A phenylalanine on a helix, flanked by lysines, arginines and a glutamate, marks the site studied here on a LuxR C-terminal-related transcriptional regulator from Nannocystis pusilla. The binder is an antibody Fv. All structures and binding effects below are computed, not measured.

Target sequence: MLTTRQREILVRVASGMAGKEIAGDLGIALKTVEFHKARISQQLGLRSRAAMTRYALEHGLAPLRKRD

Starting design: VH: QVQLQQSGAELVRPGTSVKVSCKASGYTFTDYAIEWIKQRPGQGLEWIGVIIPGEDEINYNEKFRVKATLTADKSSSTAYMQLSSLTSDDSAVYFCARYDDDYWGQGTLVTVSA VL: DIVMTQAAPSVPVTPGESVSISCRSSKSLLDFFDEILLFWFLQRPGQSPQVLIYRLSNRSSGVPDRFSGSGSGTAFTLRISRVEAEDVGVYYCMQTALLTYTFGSGTRLEIK

Predicted complex (target, then binder):
């Protein structure tokens, strides 16, 4: 089961955000984003943006980001 | 300036526990992770685990999951590592670090001796 | 776990020459953003380790440009140009792409 923070990161990964963008958007250090990505990869066996994006779509995790 | 000041050397008996402290100063303690690293004499580095005080997150190297317990006290900006059921294999220097930014504690020598 | 292999336990070098130190990972270190989460550390005798290179090729603050990191997927190289006496020590690679984070076994740089 992903934590709330891990879901927040996963949604942003699926929305195409870079690690620095995620860190800025969530107000946490880049290292903390990297830790959560490593944990998600370990827990779900997902090793690429494409795999993470497919997972998010399959589980109804909609992108949060608006372009405007 | 950022500093990680570790507690002093420990000489302890097999089967006991020891707690190493790592006091952080010069930055906001809850904004950064603290990593713990083991180095036996003349040996390489092993990652023990990480504690992220601001996220209330801890993760262990599986090899150390039973051996080590990581905690943090936000009010004193201090991270701790407790090692339990000590054996001679636990004799090592232990570092705390924010290594992404190249801040390291000075190391704490733990010697387990009968 | 990702196993990090540094096949050479030591590398001798003549001052002023260049040297390369190799590291291999048992799995890809590429993250979701196509970044390679590979670090290089130096530990000089009697000192704490220091970060030389983070995320494959980025030099840590104060690290001279004669240190450079490169590589792909599972094979990585630290290059040291114009080696100096102060470069003596043990060089470790480390991955942070997957938990548990893991170090290589280290490569000792020795001046001949």
């Amino acid at each position: 089961m992903l934590t709330t923070r891990q879901r927040e990161i996963l949604v942003r990964v699926a929305s195409g955000m870079a690690g620095k963008e995620i860190a800025g958007d969530l107000g946490i250090a880049l290292k903390t984003v990297e830790f959560h990505k490593a944990r998600i990869s370990q827990q779900l066996g997902l090793r690429s943006r494409a795999a993470m994006t497919r997972y998010a779509l399959e589980h109804g995790l909609a992108p949060l980001r608006k372009r405007d | 300036q950022v500093q990680l000041q570790q507690s002093g050397a420990e000489l302890v008996r097999p089967g006991t526990s020891v707690k190493v402290s790592c006091k952080a100063s010069g930055y906001t303690f809850t904004d950064y992770a603290i990593e713990w690293i083991k180095q036996r004499p003349g040996q390489g580095l092993e990652w023990i685990g990480v504690i992220i005080p601001g996220e209330d997150e801890i993760n262990y190297n599986e090899k150390f999951r039973v051996k080590a317990t990581l905690t943090a006290d936000k009010s004193s900006s201090t991270a701790y590592m407790q090692l339990s059921s000590l054996t001679s294999d636990d004799s090592a220097v232990y570092f705390c670090a924010r290594y992404d930014d190249d801040y390291w504690g000075q190391g704490t020598l733990v010697t387990v001796s009968a | 776990d990702i196993v990090m292999t540094q096949a050479a336990p030591s590398v001798p070098v003549t001052p002023g020459e260049s040297v390369s130190i190799s590291c291999r990972s048992s799995k890809s270190l590429l993250d979701f953003f196509d970044e390679i989460l590979l670090f290089w550390f130096l530990q000089r005798p009697g000192q704490s380790p220091q970060v030389l290179i983070y995320r494959l090729s980025n030099r840590s603050s104060g690290v001279p440009d004669r240190f450079s990191g490169s590589g792909s997927g599972t094979a990585f190289t630290l290059r040291i140009s114009r080696v100096e006496a102060e470069d003596v020590g043990v060089y470790y690679c480390m991955q942070t792409a997957l938990l548990t984070y893991t170090f290589g076994s280290g490569t000792r740089l020795e001046i001949k």

Numbering is sequential along each chain, not by an antibody scheme. Binder residues are labelled heavy or light, and all others belong to the target.

In the starting model, target Phe35 rests against heavy Val50, Ile52, Glu57 and Asn59 and light Leu99. Salt bridges surround it, while light Phe32 and Phe33 cover a neighboring patch around target Val13. This design is our first running best.

## Variant 1: CDR-H2 and CDR-L1

If we introduce heavy I52Q + light F33I, we see looser predicted binding. Heavy Ile52 lay against target Phe35, and light Phe33 spanned Val13, Ala18, Gly19, Ile22, Lys37 and Arg49. The variant cannot be placed reliably, so its contacts are unknown and neither substitution can be singled out. We keep the start.

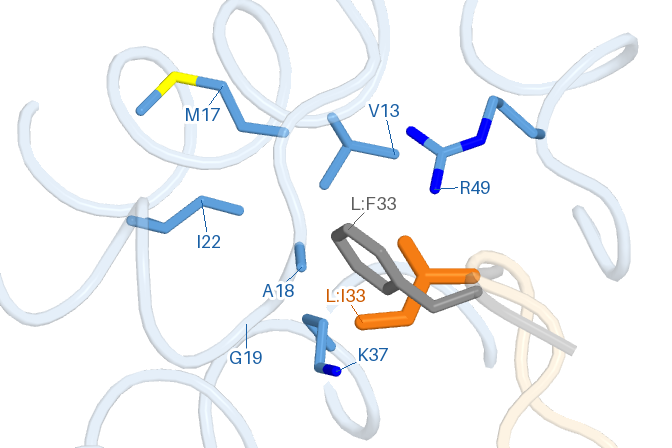
Light F33I near target Val13, Gly19 and Ile22, with the old side chain gray, the new one orange and target residues blue. Each close-up shows one of several predicted models, with close polar atoms joined by dashes; a bond that most other predictions lack is treated as absent in the text.

## Variant 2: CDR-H2 and CDR-L3

The predicted affinity of heavy I52L + light L98E increases. Heavy Leu52 keeps target Phe35 and also reaches Thr32, whereas light Glu98 gives up the leucine's contacts with Ser41, Gln42 and Arg47. Elsewhere, hydrogen bonds form between the heavy Ile58 backbone and target Arg39, and between light Tyr101 and target Lys31. These gains may outweigh the lost packing. Both substitutions carry forward.

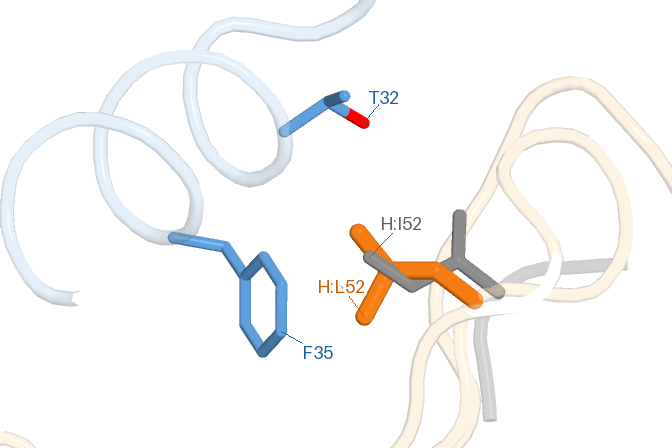
Heavy I52L beside target Thr32 and Phe35.

## Variant 3: CDR-H3 and the light loops

The heavy D100S + light F32Y + light R55G + light Y101P variant is predicted to bind far worse, and no dependable complex emerges. Removing heavy Asp100 could ease repulsion with target Glu34, but light Arg55's salt bridge to that glutamate goes too, as does light Tyr101's hydrogen bond to target Lys31. The running best stands.

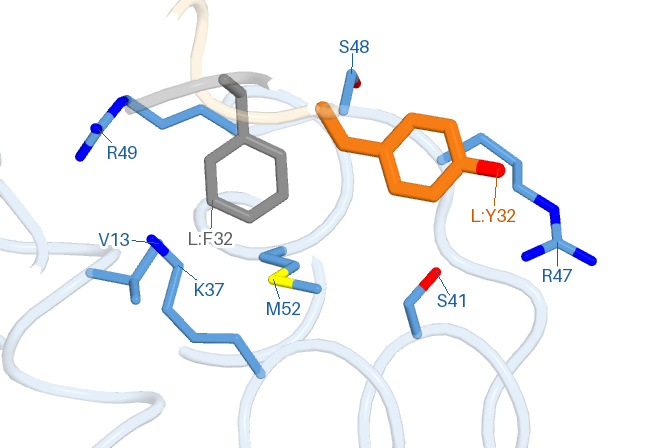
Light F32Y among target Val13, Lys37 and Met52.

## Variant 4: light position 33

If light F33Y is introduced, the computed verdict is a large impairment. The phenylalanine sat on a largely nonpolar patch including target Val13, Gly19, Ile22 and Val33. Tyrosine adds only a hydroxyl, which may lack room or a hydrogen-bond partner there, though we have no trustworthy structure to check. We discard it.

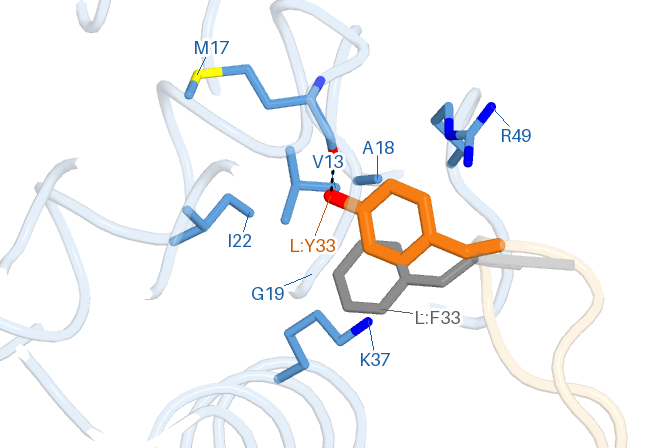
Light F33Y near target Val13, Ala18, Gly19 and Ile22.

## Variant 5: two phenylalanines

Modelled binding after heavy Y99F + light S60F is far worse than that of the running best. Heavy Tyr99 only grazed target Lys31, and light Ser60 had no lasting contact. The variant's placement is uncertain, and the old contacts do not explain so large a loss. Neither substitution is kept.

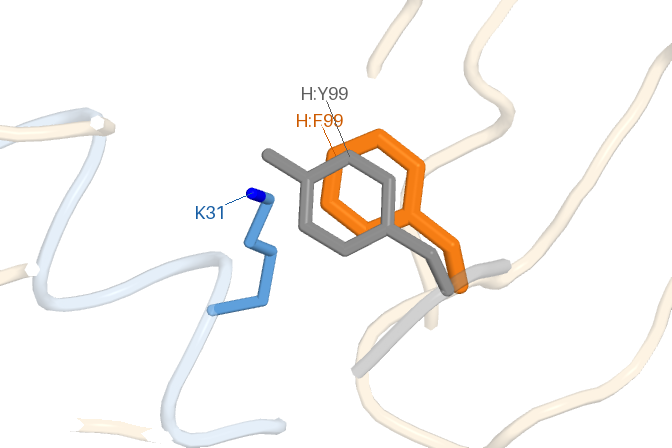
Heavy Y99F beside target Lys31.

## Variant 6: the heavy loops and CDR-L3

Heavy Y32F + heavy L52T + heavy Y99D + light L99W is expected to make a much worse binder. Heavy Leu52 covered target Thr32 and Phe35, and light Leu99 met Ala38 and Gln42. Threonine offers less nonpolar surface and tryptophan may crowd the helix, but without a credible pose these remain guesses. We leave the set behind.

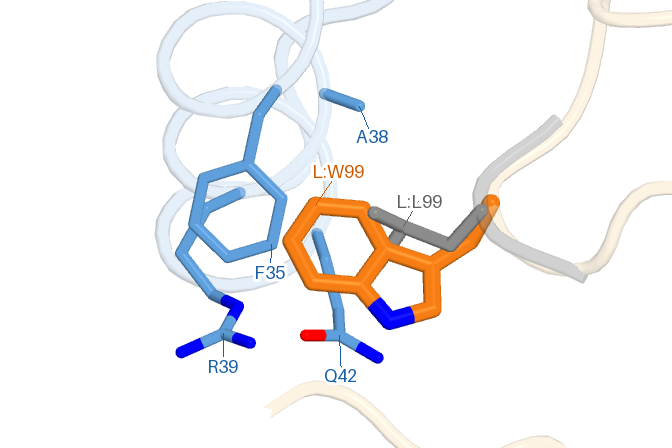
Light L99W, laid onto the earlier design's pose, near target Phe35, Ala38, Arg39 and Gln42.

## Variant 7: an acid and three aromatics

Introducing heavy E57N + heavy Y99W + light F33Y + light Y101V gives much looser predicted binding. The new contacts cannot be assigned. Light F33Y was already costly alone, and this set also removes the charge that paired heavy Glu57 with target Arg39 and the light tyrosine that bonded to Lys31. The running best is unchanged.

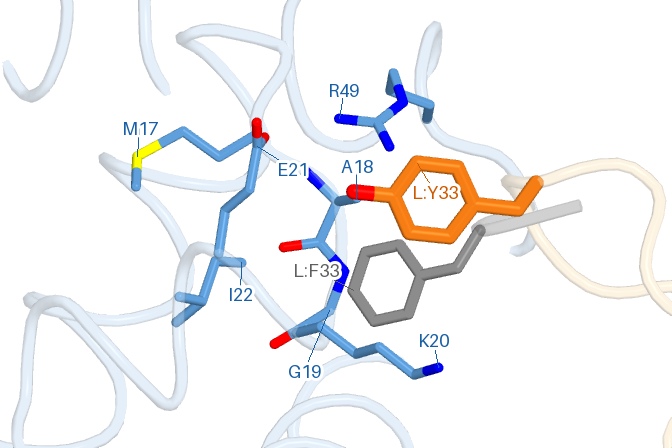
Light F33Y, laid onto the earlier design's pose, near target Ala18, Gly19 and Ile22.

## Variant 8: heavy position 57

The heavy E57D variant's predicted affinity decreases. Aspartate, one methylene shorter, keeps the salt bridge to target Arg39 and the contact with Phe35 but no longer reaches His36. Heavy Leu52 and Glu55 also lose target Thr32. New contacts, including a hydrogen bond from heavy Asn59 to target Arg39, apparently do not compensate, so the glutamate stays.

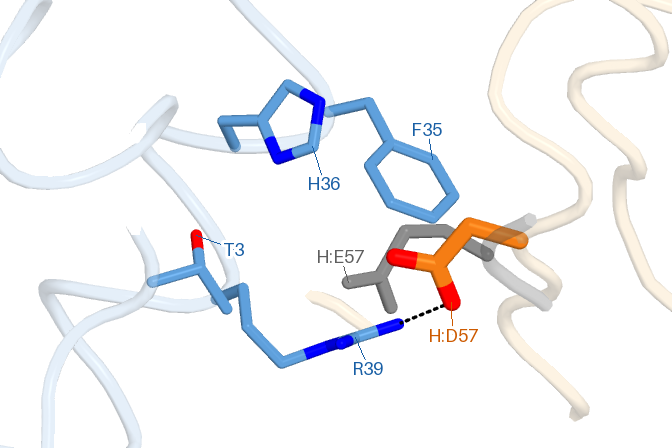
Heavy E57D with target Phe35, His36 and Arg39.

## Variant 9: light position 32

The light F32M variant is predicted to bind the target better. Methionine retains target Lys37, Ser48 and Met52 while dropping the ring's contacts with Val13 and Arg49. A flexible nonpolar chain may fit this surface more comfortably than a rigid ring, although the contacts alone do not account for the gain. This becomes the running best.

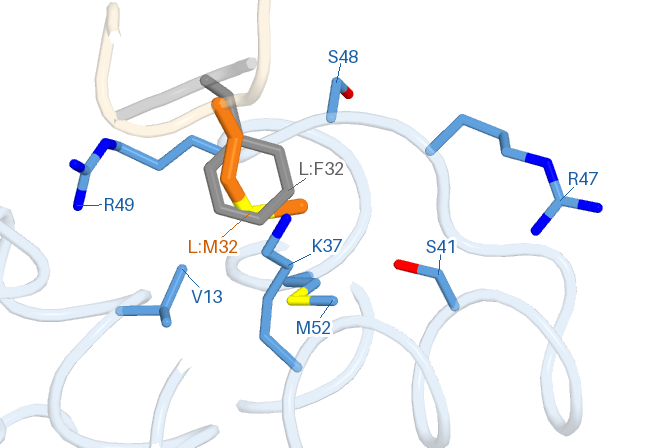
Light F32M among target Lys37, Ser48 and Met52.

## Variant 10: heavy position 57 revisited

If heavy E57D is introduced on this new background, the computed verdict is a severe impairment. Again the bridge to target Arg39 survives while the His36 contact goes. Heavy Glu55 loses target Thr32, and this time light Leu99 loses Phe35, which may add to the cost. The substitution is not kept.

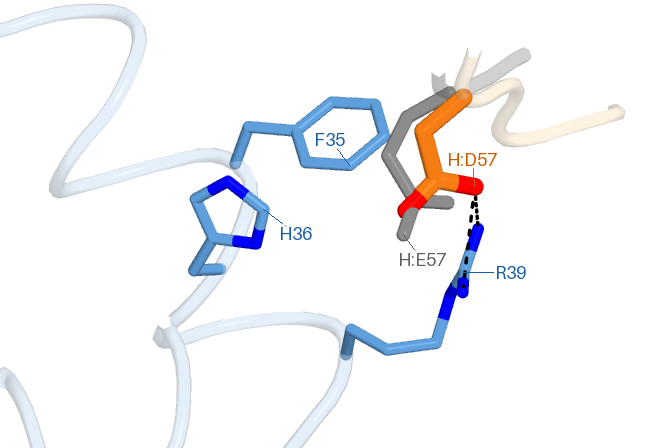
Heavy E57D beside target Phe35, His36 and Arg39.

## Variant 11: CDR-H1, CDR-H2 and CDR-L3

Predicted binding after heavy Y32A + heavy E57D + light A97L + light T100D is better than that of the running best. Heavy Asp57 holds only its bridge to target Arg39, and heavy position 32 has no stable contact before or after. From previously unengaged positions, light Leu97 brushes target Lys37 and Ala38, and light Asp100 brushes Gln42.

Packing on target Thr32 is lost, but heavy Glu55 now lies against Arg5, light Leu37 meets Glu34, and light Leu99 regains a backbone hydrogen bond to Gln42. Since heavy E57D was unfavorable alone, its companions probably offset or alter its effect. All four carry forward.

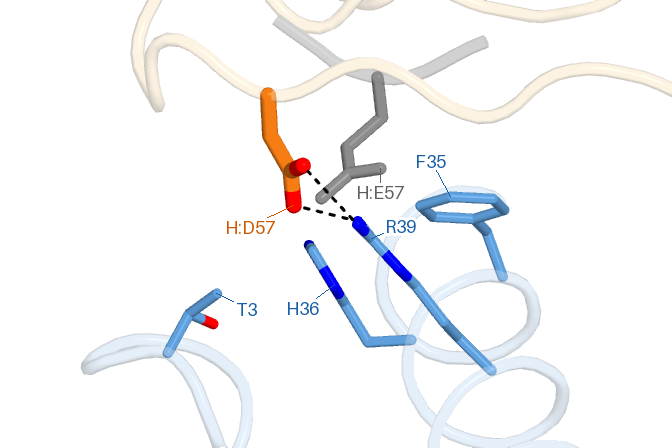
Heavy E57D near target Thr3, Phe35, His36 and Arg39.

## Variant 12: CDR1 and CDR3 of both chains

Heavy I34M + heavy Y99F + light L37E + light Y101S is expected to give a far weaker binder. Light Glu37 puts a negative charge beside target Glu34, where leucine had packed, and heavy Phe99 loses the tyrosine's contact with Lys31. The antibody shifts, gaining backbone hydrogen bonds from heavy Asp31 to target Ala29 and Thr32 but losing heavy Glu55's hold on Arg5 and His36. Charge repulsion plausibly contributes. We discard the set.

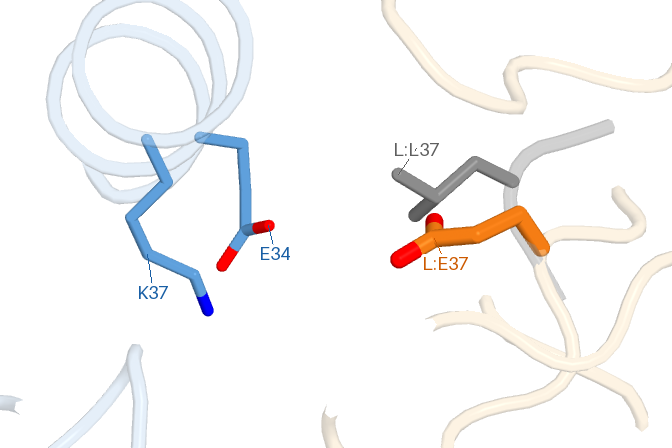
Light L37E beside target Glu34 and Lys37.

## Variant 13: light position 33 revisited

If we introduce light F33L, we see tighter predicted binding. Leucine keeps target Val13 and Gly19 but releases Ala18, Ile22, Val33 and Lys37, while neighboring light Met32 gains Arg47. A smaller nonpolar residue may let the loop settle more easily, so touching more of the target is not always an advantage. We adopt it.

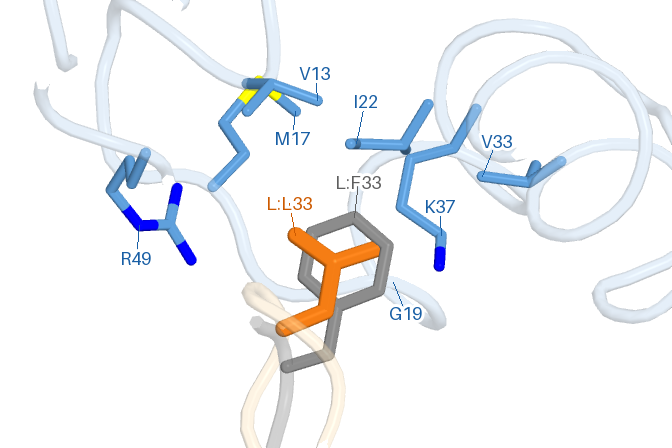
Light F33L near target Val13, Gly19 and Ile22.

## Variant 14: CDR-L1 and CDR-L2

The predicted affinity of light M32F + light L33F + light L37E + light L56A falls sharply. No reliable pose is found. The set reverses two individually favorable substitutions and again puts an acid at the position facing target Glu34, any of which could contribute. Light Leu56 had no persistent target contact. Nothing carries forward.

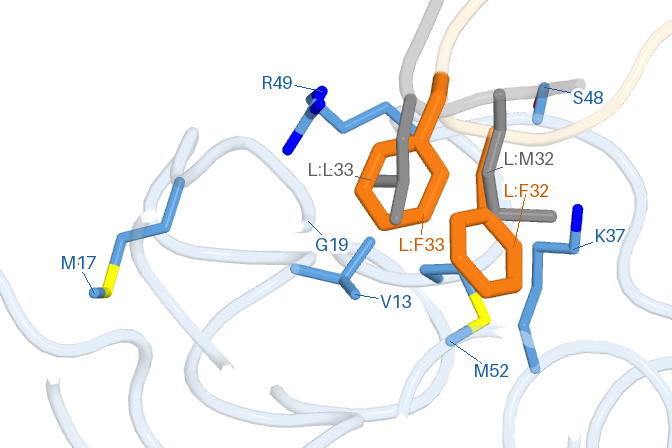
Light M32F + light L33F near target Val13, Gly19, Lys37 and Met52.

## Variant 15: three leucines and a tyrosine

The heavy L52F + heavy Y99Q + light L37F + light L99I variant is predicted to bind much worse. Heavy Leu52 and light Leu99 both touched target Phe35, light Leu37 lay on Glu34, and heavy Tyr99 hydrogen-bonded to Lys31. Bulkier or differently branched side chains may upset this fit, but the structure is too uncertain to show how. We keep the running best.

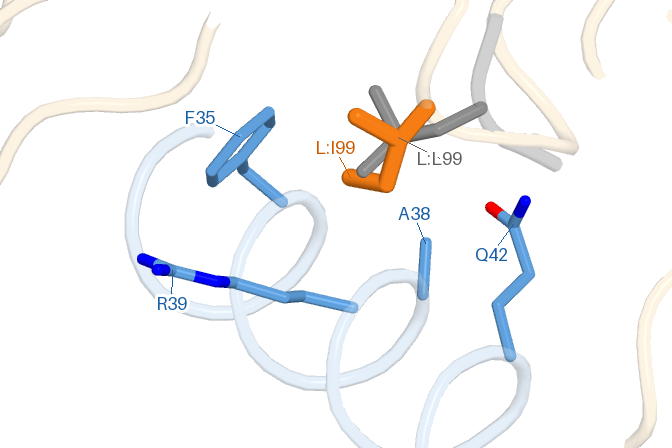
Light L99I beside target Phe35, Ala38, Arg39 and Gln42.

## The resulting design

Variant 13 is the overall best, with a confidently modelled interface and far better predicted binding than the start. It carries heavy Y32A + I52L + E57D and light F32M + F33L + A97L + L98E + T100D.

Final sequence: VH: QVQLQQSGAELVRPGTSVKVSCKASGYTFTDAAIEWIKQRPGQGLEWIGVILPGEDDINYNEKFRVKATLTADKSSSTAYMQLSSLTSDDSAVYFCARYDDDYWGQGTLVTVSA VL: DIVMTQAAPSVPVTPGESVSISCRSSKSLLDMLDEILLFWFLQRPGQSPQVLIYRLSNRSSGVPDRFSGSGSGTAFTLRISRVEAEDVGVYYCMQTLELDYTFGSGTRLEIK

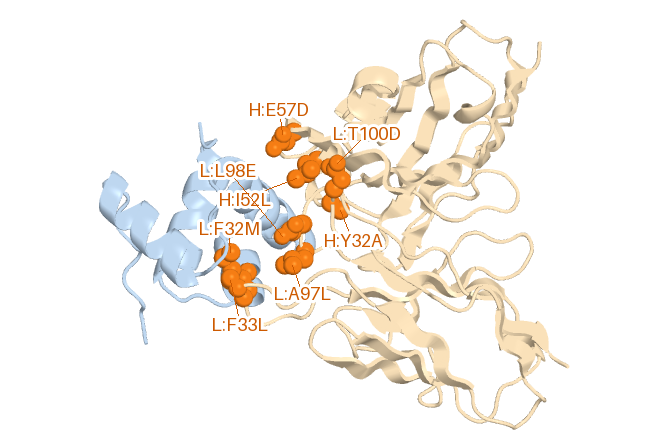
The whole final complex, with the target pale blue, the binder pale orange and side chains that differ from the start as orange spheres.

The predictions favor a mostly aliphatic cradle for target Phe35, made of heavy Val50, Leu52 and Asn59 and light Leu99. Around it they favor complementary charges: heavy Glu35, Glu55 and Asp57 face target Lys31, Arg5 and Arg39, respectively, while light Asp31 and Arg55 face target Lys37 and Glu34. At heavy position 57, glutamate wins the direct comparisons, and aspartate succeeds only alongside other substitutions.

The clearest gains lie in CDR-L1, where methionine at light 32 and leucine at light 33 each outperform phenylalanine. The predictions argue against tyrosine at light 33 and, less directly, against an acid at light 37. They also favor keeping heavy Tyr99 and light Tyr101, since every variant replacing either fares far worse, although neither is tested alone.